Scientist: The target's only tryptophan lies in a strand at the binding site, near a helix rich in leucine. The protein is a DUF1902 domain-containing protein from Desulfurobacteriaceae, and the binder is an antibody Fv.

The target sequence is MNRVELYAKDGTLIAGWDVDREVCNEFSSLTNEEIVFEVVNLLIINLKEETGMDFTPNIIISELSRVIVCGREIELEGGNPAH

The starting Fv is VH: QVQLVQSGAEVKKPGSSVKVSCKASGGSLRLYAVSWVRQAPGQGLEWMGWIFIYDGKTNYAQKFQGRVIITADESSNTAYMELNSLKSEDTAVYYCAKIGPYDGSGGGLSTTNAFEIWGQGTMVTVSS VL: DIVLTQTPLSLPVSLGDQASISCRSSQSLLSSKGNNNLHWYLQKPGQSPKLLIYKASNRASGVPDRFSGSGSGTDFTLKISRVEAEDLGVYFCSQFNFKSSATFGAGTKLELK

Computed backbone of the complex, before any changes:
Amino acid sequence: MNRVELYAKDGTLIAGWDVDREVCNEFSSLTNEEIVFEVVNLLIINLKEETGMDFTPNIIISELSRVIVCGREIELEGGNPAH
Amino acid sequence: QVQLVQSGAEVKKPGSSVKVSCKASGGSLRLYAVSWVRQAPGQGLEWMGWIFIYDGKTNYAQKFQGRVIITADESSNTAYMELNSLKSEDTAVYYCAKIGPYDGSGGGLSTTNAFEIWGQGTMVTVSS
Amino acid sequence: DIVLTQTPLSLPVSLGDQASISCRSSQSLLSSKGNNNLHWYLQKPGQSPKLLIYKASNRASGVPDRFSGSGSGTDFTLKISRVEAEDLGVYFCSQFNFKSSATFGAGTKLELK
């Protein structure tokens, strides 16, 4: 699937979008850490544009449990530290 | 799934203030906005404002600017709405609502822009 | 501000009828990304509103497929193919913009004849 999906720690899909096959090919050469930062930065740019909100990558990453990029599943550490 | 639980009903006198809480359970509100909407008896829905939980940024409806204060406590996953200088026409049910997840079902990167999950409502009665 | 005009304001039905509710916006709700940012809510008596349809045509989780939304730009329609008793209540259309405001239609009361 030529798609990006970001999942919160509670399993909720935070965001998802389609990408071109060429974008998937570019991701295949990246590490998991590089992919996560790239897709989170795209989300941050969109959030700034649509809502005016300023996030940092670390804040968004701290709320994620996994990212799926072009079928590649990337697990992220840590549960929700606040109950 | 996230659930929003609001504080209990209140009876207030004109000129006083009310502060209603909206606590989320079952998930974090940290990346989301919470909106406040009220409904006077027998009437429609009226938007009051929203707060983004993470950084506390707010946007207030012009009608309520100067009278409403919306705040959040990120660590307790709770939003608050305070309405000052109460009048009898402020008698209403006050709802909080989470602005929904980013649109994961579509093909583009966007927000849903919808009030996806609502609290149970808090009746505020202002009587002289 | 954007004004949403719902018609009809009252819609008496018999169970099993098809129902159709219109929402007209004073300004286009079609975003630059191609989304129609109009949403439908149902408020049953004594309950909070619940999201039915978002972005004109997408059913929210758990919403039966007898509910469908359509329209674009300024004209939107909610249809119920076969009204059931649990569908009775007040239907609101709504728009929301993070950078400006939210507005609601006046509501359409779906009620038994």
């Amino acid at each position: 699937m030529n798609r990006v999906e970001l999942y919160a720690k509670d399993g909720t899909l935070i965001a998802g979008w389609d990408v071109d096959r060429e974008v998937c090919n570019e991701f295949s050469s990246l590490t998991n850490e590089e992919i996560v930062f790239e897709v989170v930065n795209l989300l941050i740019i969109n959030l700034k544009e649509e809502t005016g909100m300023d996030f940092t990558p670390n804040i968004i990453i701290s709320e994620l449990s996994r990212v799926i990029v072009c079928g590649r599943e990337i697990e992220l550490e840590g549960g929700n530290p606040a109950h | 799934q996230v659930q929003l639980v609001q504080s209990g009903a209140e009876v207030k006198k004109p000129g006083s203030s009310v502060k209603v809480s909206c606590k989320a359970s079952g998930g974090s509100l940290r990346l989301y906005a919470v909106s406040w909407v009220r409904q006077a008896p027998g009437q429609g829905l009226e938007w009051m404002g929203w707060i983004f939980i993470y950084d506390g940024k707010t946007n207030y409806a012009q009608k309520f600017q100067g009278r409403v204060i919306i705040t959040a406590d990120e660590s307790s996953n709770t939003a608050y709405m305070e309405l000052n200088s109460l009048k009898s026409e402020d008698t209403a049910v006050y709802y909080c609502a989470k602005i929904g997840p980013y649109d994961g079902s579509g093909g583009g990167l966007s927000t849903t822009n919808a009030f996806e999950i609502w609290g149970q409502g808090t009746m505020v009665t202002v009587s002289s | 501000d954007i004004v949403l005009t719902q018609t009809p304001l009252s819609l008496p039905v018999s169970l099993g009828d098809q129902a159709s509710i219109s929402c007209r916006s004073s300004q286009s709700l079609l975003s630059s990304k191609g989304n129609n940012n109009l949403h439908w809510y149902l408020q049953k008596p004594g309950q909070s509103p619940k999201l039915l349809i978002y972005k004109a045509s997408n059913r929210a989780s758990g919403v039966p497929d007898r509910f469908s939304g359509s329209g674009s730009g300024t004209d939107f329609t909610l249809k119920i193919s076969r009204v059931e008793a649990e569908d009775l209540g007040v239907y609101f259309c709504s728009q929301f913009n993070f950078k400006s405001s939210a507005t609601f239609g006046a509501g359409t009361k779906l009620e038994l004849k």

How do they meet?

Colleague: Every structure and outcome here is a computed prediction, not an assay measurement. Numbering is sequential along each chain, heavy (HC) and light (LC). HC CDR3 runs along that strand and reaches target Trp17 and the helix around Leu47. HC CDR1 and CDR2 cover target Met53, Phe55 and the helix bearing Glu63, while the LC sits by target Glu50.

Scientist: What does the first trial, HC Leu31→Pro/Tyr54→Pro, do?

Colleague: It is computed to be strongly unfavorable. HC Leu31 in CDR1 rests against target Phe55, Ile60 and Glu63, and HC Tyr54 in CDR2 against Phe55 and Ile59. The variant has no reliable placement. Proline may both strip this greasy patch of cover and distort the loops.

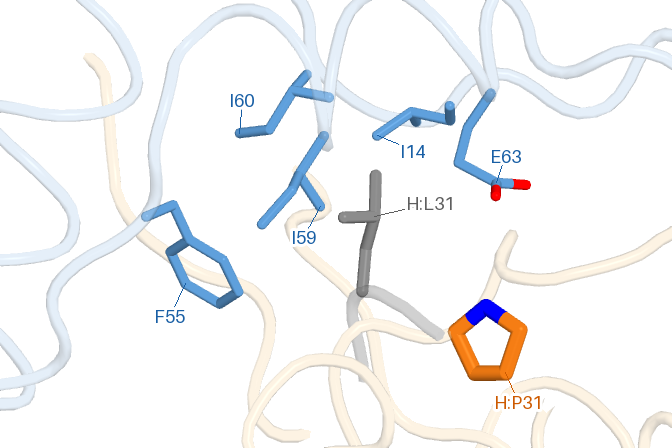
HC Leu31→Pro near target Phe55, Ile60 and Glu63, with the old side chain gray, the new one orange and the target blue. Only one of the repeated predictions is pictured each time, with dashes for its possible hydrogen bonds; only those that persist from model to model count as bonds in the text.

Scientist: And HC Arg30→Met/Leu31→Glu?

Colleague: This pair is also computed to be strongly unfavorable. HC Arg30 lies along target Ile59, hydrogen-bonds to Ser62 and forms a salt bridge with Glu63. The new binding mode is uncertain, but methionine cannot make that bridge, and glutamate would bring negative charge beside target Phe55 and Glu63.

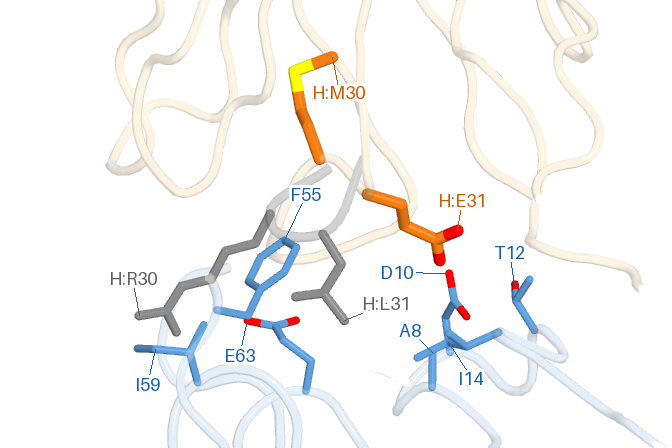
HC Arg30→Met/Leu31→Glu laid onto the earlier pose, near target Phe55, Ile59 and Glu63.

Scientist: What about HC Tyr102→Arg/Leu109→Ile, in CDR3?

Colleague: The computed effect is neutral, so the parent sequence, our best so far, stays. Arginine keeps the tyrosine's contacts with target Ile14, Ala15 and Leu47, while its backbone hydrogen bond moves from Ile14 to Gly16. Its long stem may substitute for the ring. Isoleucine retains target Trp17, Leu42 and Asn46 but loses Leu43.

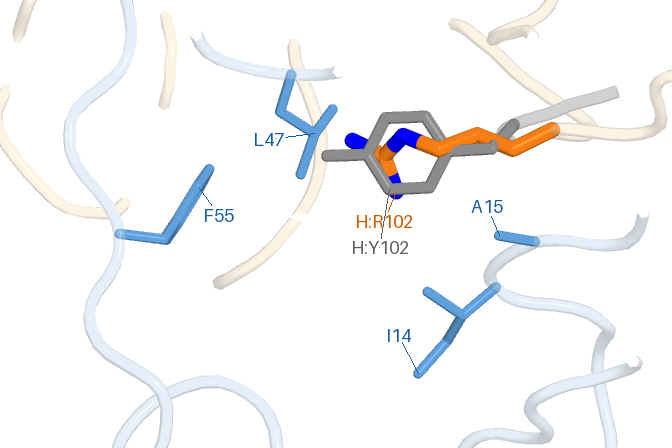
HC Tyr102→Arg beside target Ile14, Ala15 and Leu47.

Scientist: How does HC Gly104→Pro/Leu109→Ala fare?

Colleague: It is computed to be unfavorable. The pose shifts, alanine makes no lasting contact, and proline takes over part of the leucine's site at target Trp17, Leu43 and Asn46. Backbone bonds to target Arg3 and Asp18 disappear, perhaps because proline restricts the loop's shape.

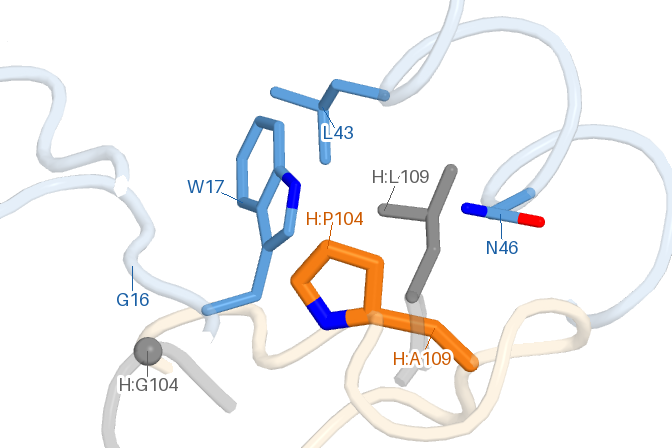
HC Gly104→Pro/Leu109→Ala near target Trp17, Leu43 and Asn46, with the old binder laid onto the new pose.

Scientist: What happens with HC Tyr32→Lys/Tyr54→Gly?

Colleague: That trial is computed to be unfavorable. HC residue 32 only grazes target Thr12 and Ile14 in either form, but glycine gives up the ring's contact with target Phe55 and Ile59. HC Arg30 also slips off target Ile59 and Ser62. Lost hydrophobic cover is a plausible cause, though the mutations aren't separated.

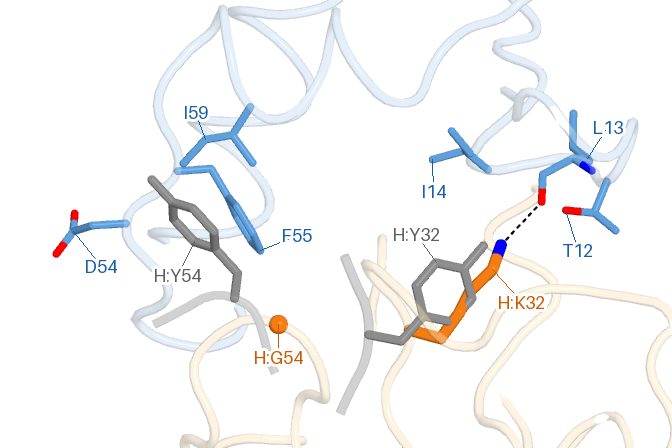
HC Tyr32→Lys/Tyr54→Gly with target Ile14, Phe55 and Ile59.

Scientist: And HC Gly107→Thr/Thr111→Ser?

Colleague: They are computed to be neutral. HC residue 107 loses its backbone bond to target Asp18, and serine merely brushes target Glu50, where threonine forms hydrogen bonds. New links from HC Tyr102 to target Gly16 and HC Asp103 to target Arg3 may compensate.

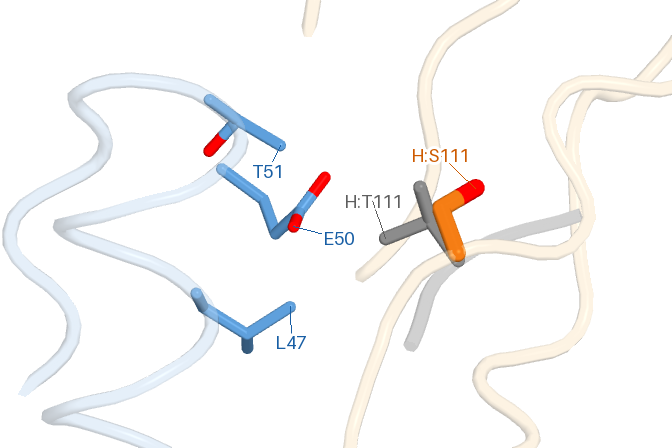
HC Thr111→Ser beside target Leu47, Glu50 and Thr51.

Scientist: What comes of HC Lys57→His/Gly106→Ser?

Colleague: The computed outcome is essentially unchanged. Histidine leans on target Met53 as lysine does. Serine keeps the bond to target Arg3, which uses the binder's backbone and so needs no particular side chain.

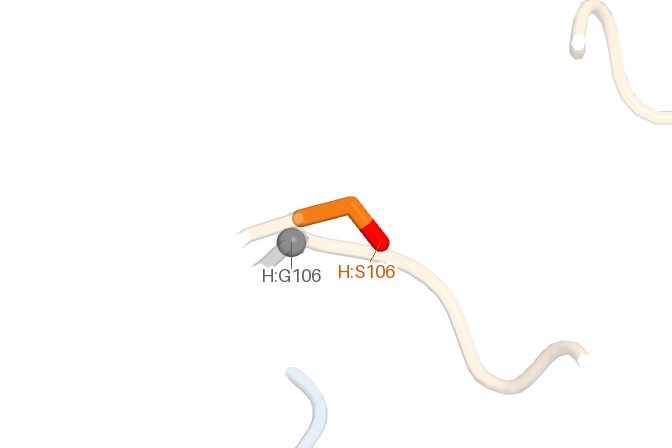
HC Gly106→Ser, with no target residue close enough to be drawn.

Scientist: What about HC Leu109→His alone?

Colleague: It is computed to be neutral. Histidine abandons the leucine's site at target Trp17, Leu42, Leu43 and Asn46, and nearby backbone bonds to target Arg3 and Asp18 go too. HC Leu31 gains target Ile14, but the contacts don't really explain the tolerance. This leucine seems dispensable.

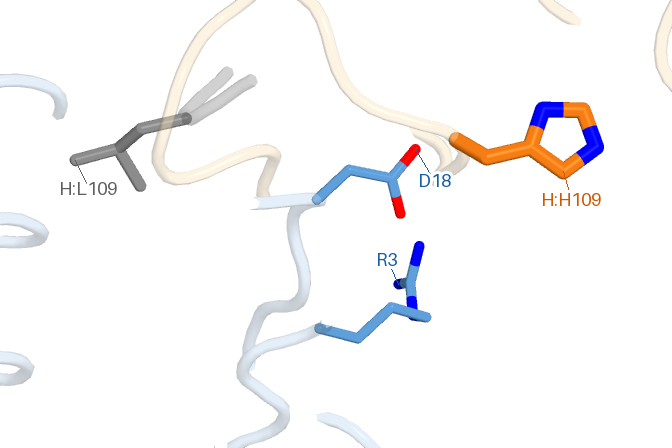
HC Leu109→His with target Arg3 and Asp18, the old binder laid onto the new pose.

Scientist: How about HC Gly108→Gln with LC Lys99→Arg?

Colleague: The pair is computed to be favorable and becomes the parent sequence. Glutamine, like the glycine, only skims target Trp17. In LC CDR3, lysine bonds to the backbone of target Glu49, and arginine reaches that of Lys48 as well. Its broad, positive tip suits carbonyls at a helix end. HC Ser110 also gains a bond to target Glu50, and neither mutation can take sole credit.

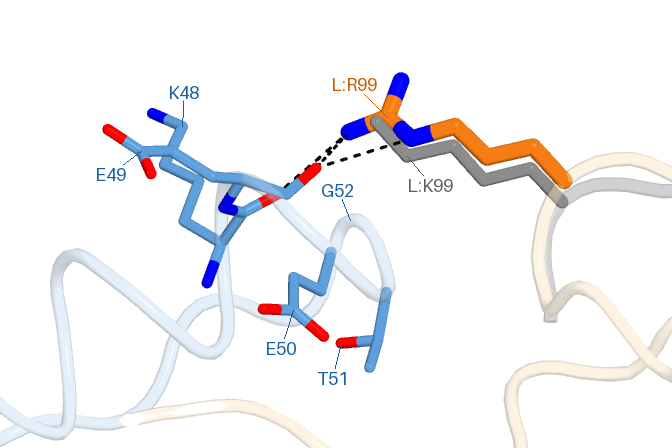
LC Lys99→Arg beside target Lys48, Glu49 and Glu50.

Scientist: What does HC Pro101→Asp with LC Phe98→Pro do?

Colleague: It is computed to be strongly unfavorable. HC residue 101 still grazes target Leu13 and Ile14, and LC residue 98 still meets target Thr51, while HC Lys57 loses target Gly52 and Met53. Those changes hardly explain so large a drop. Moving prolines may reshape both CDR3 loops, and aspartate is a poor neighbor for greasy side chains.

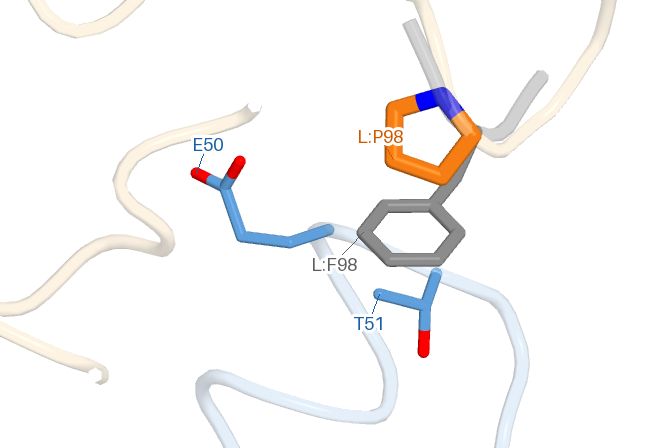
LC Phe98→Pro near target Glu50 and Thr51.

Scientist: And HC Gly27→Ala/Tyr102→Asp?

Colleague: This trial is computed to be unfavorable. Alanine, in CDR1, moves closer to target Asp10. Aspartate makes backbone bonds with target Ile14 and Gly16 but loses the tyrosine's packing against Ile14, Ala15 and Leu47. Since the arginine variant keeps that packing and holds level, the position probably wants a side chain with substantial nonpolar surface.

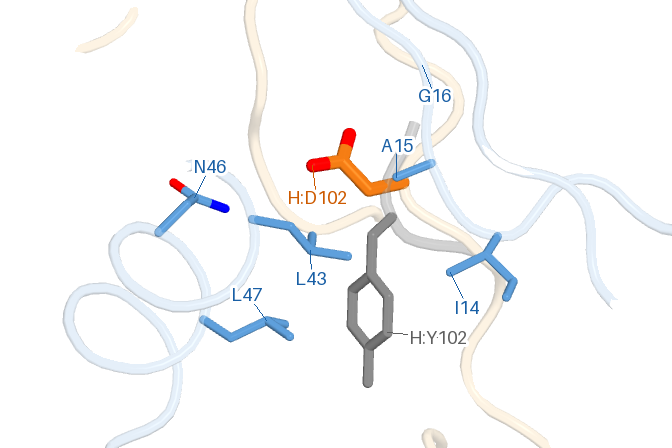
HC Tyr102→Asp with target Ile14, Ala15, Gly16 and Leu47.

Scientist: What about HC Gly27→Ser/Gly104→Val?

Colleague: They are computed to be unfavorable. Serine likewise settles against target Asp10. Valine gains target Leu13, Ile14 and Ala15 and a backbone bond to Arg3, but loses the glycine's pairing with Gly16. HC Tyr102 also loses its bond to target Ile14. Glycine may fit the strand better than valine or proline, though replacing HC Gly27 could contribute.

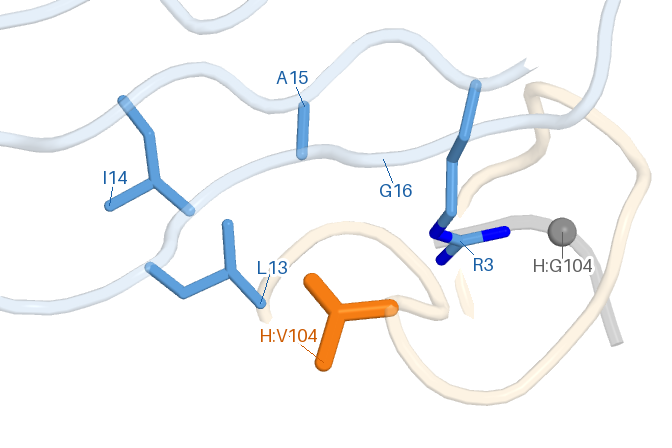
HC Gly104→Val near target Arg3, Ile14 and Gly16, with the old binder laid onto the new pose.

Scientist: How does HC Thr111→Ile fare?

Colleague: This mutation is computed to be favorable and is carried forward. Threonine contacts only target Glu50. Isoleucine gives up the side-chain hydrogen bond, keeps the backbone one and extends across target Asn46 and Leu47, while HC Thr112 picks up a bond to Glu50. The gain probably comes from covering more of the helix. The earlier serine variant, which holds level, also suggests that threonine's bonds count for little.

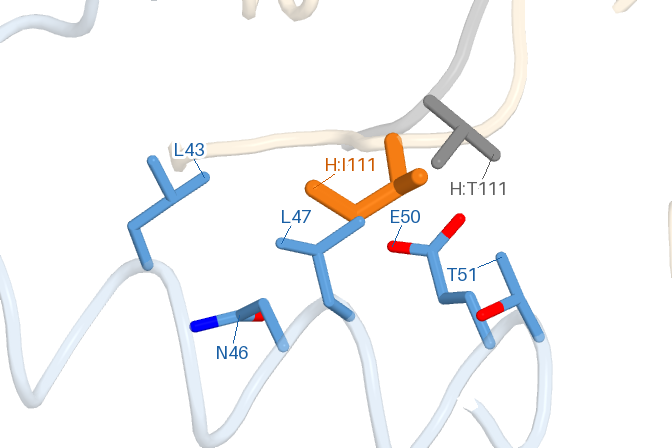
HC Thr111→Ile beside target Asn46, Leu47 and Glu50.

Scientist: And HC Tyr32→Gly with LC Phe98→Gln?

Colleague: The combination is computed to be strongly unfavorable. In this parent sequence, HC Tyr32 rests against target Ile14 and LC Phe98 against target Thr51. Neither replacement holds on, and HC Phe52 loses Thr51 too. The rings may brace neighboring loops. Both trials replacing LC Phe98 fall sharply, though each includes another mutation.

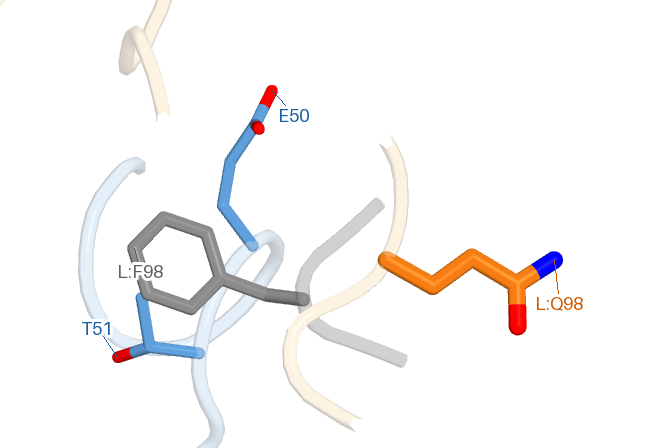
LC Phe98→Gln near target Glu50 and Thr51.

Scientist: What happens with HC Arg30→Val/Leu31→Glu?

Colleague: It is computed to be strongly unfavorable. Valine loses the arginine's hold on target Ile59, Ser62 and Glu63 and only brushes Phe55. Glutamate withdraws from target Phe55, Ile60 and Glu63, hardly reaching Ile14. As in the methionine version, an acidic, hydrophobic patch loses positive charge and gains negative charge, a likely mismatch.

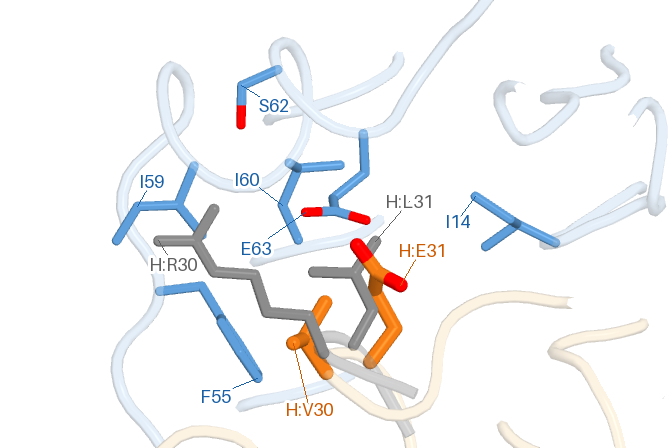
HC Arg30→Val/Leu31→Glu with target Phe55, Ile59, Ile60 and Glu63.

Scientist: What about HC Phe52→Leu?

Colleague: That single change is computed to be unfavorable. The CDR2 ring spans target Leu47, Thr51, Met53 and Phe55, whereas leucine reaches only Met53. HC Asp55 and Lys57 lose target Met53 as well. Being hydrophobic seems insufficient here without the ring's breadth.

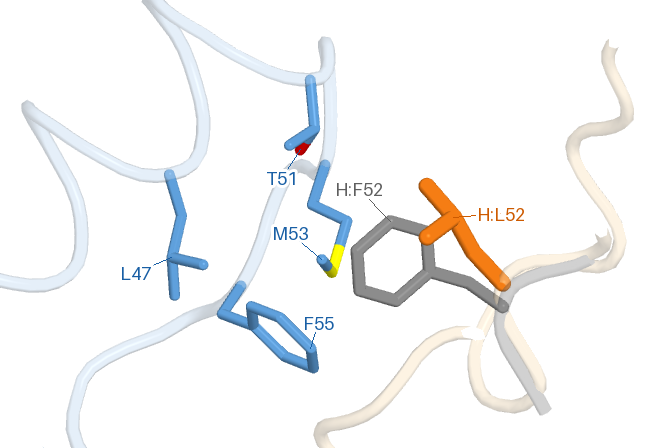
HC Phe52→Leu among target Leu47, Thr51, Met53 and Phe55.

Scientist: And HC Arg30→Gly/Phe52→Leu?

Colleague: Together they are computed to be strongly unfavorable. Leucine again keeps only target Met53, and glycine forfeits target Ile59, Ser62 and the Glu63 salt bridge. The drop exceeds that of leucine alone, so HC Arg30 appears to matter in its own right, at least in this background.

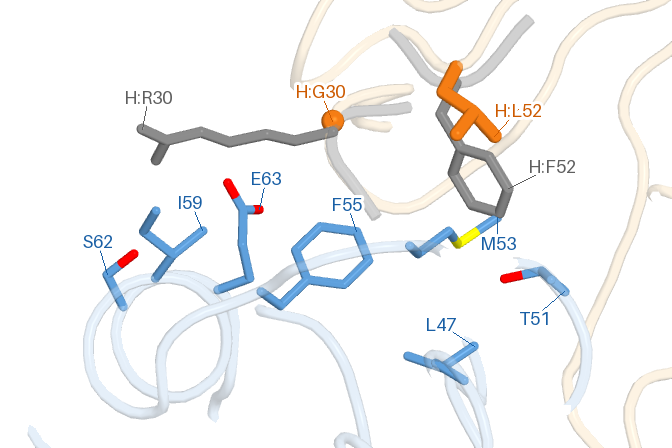
HC Arg30→Gly/Phe52→Leu with target Met53, Phe55, Ser62 and Glu63.

Scientist: What does HC Tyr32→Phe/Gly106→Arg do?

Colleague: It is computed to be favorable, and both mutations are kept. Phenylalanine preserves the contact with target Ile14, which needs no hydroxyl. Arginine, like the glycine, only grazes target Arg3 and Asp18. Elsewhere, HC Tyr102 gains target Leu43, HC Asp103 gains target Leu13, and HC Gly107 adds a bond to target Asp18. CDR3 may be better seated, but the mutated residues' own contacts don't explain the gain.

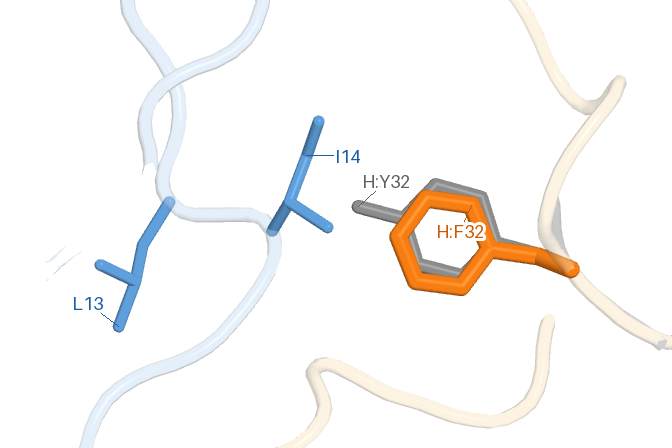
HC Tyr32→Phe beside target Leu13 and Ile14.

Scientist: Which design is best overall?

Colleague: That one, with HC Tyr32→Phe/Gly106→Arg/Gly108→Gln/Thr111→Ile and LC Lys99→Arg. It is computed to be far more favorable than the start, with a confidently predicted interface.

Its sequence is VH: QVQLVQSGAEVKKPGSSVKVSCKASGGSLRLFAVSWVRQAPGQGLEWMGWIFIYDGKTNYAQKFQGRVIITADESSNTAYMELNSLKSEDTAVYYCAKIGPYDGSRGQLSITNAFEIWGQGTMVTVSS VL: DIVLTQTPLSLPVSLGDQASISCRSSQSLLSSKGNNNLHWYLQKPGQSPKLLIYKASNRASGVPDRFSGSGSGTDFTLKISRVEAEDLGVYFCSQFNFRSSATFGAGTKLELK

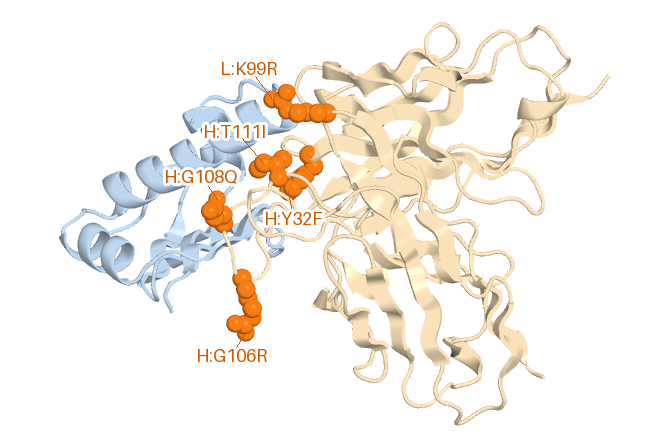
The whole final complex, with the target pale blue, the binder pale orange and side chains that differ from the start as orange spheres.

Scientist: So what does this target want from a binder?

Colleague: The predictions favor broad hydrophobic cover with well-placed positive charges. The clearest evidence supports an aromatic ring at HC 52 over target Met53 and Phe55, isoleucine at HC 111 against target Asn46 and Leu47, and arginine at HC 30 by target Glu63.

Paired trials also point to leucine at HC 31 and tyrosine at HC 54 around target Phe55, and to rings at HC 32 and LC 98, against target Ile14 and Thr51 respectively. Along the target's strand, they favor a long or aromatic side chain at HC 102 and glycine at HC 104. Arginine at LC 99 suits the target's helix end near Glu49. HC 57, 106, 107 and 109 appear more forgiving.

The predicted liabilities are acidic residues at HC 31, 101 or 102, new prolines in the contact loops, and smaller side chains in place of the rings that cover the target's hydrophobic surface.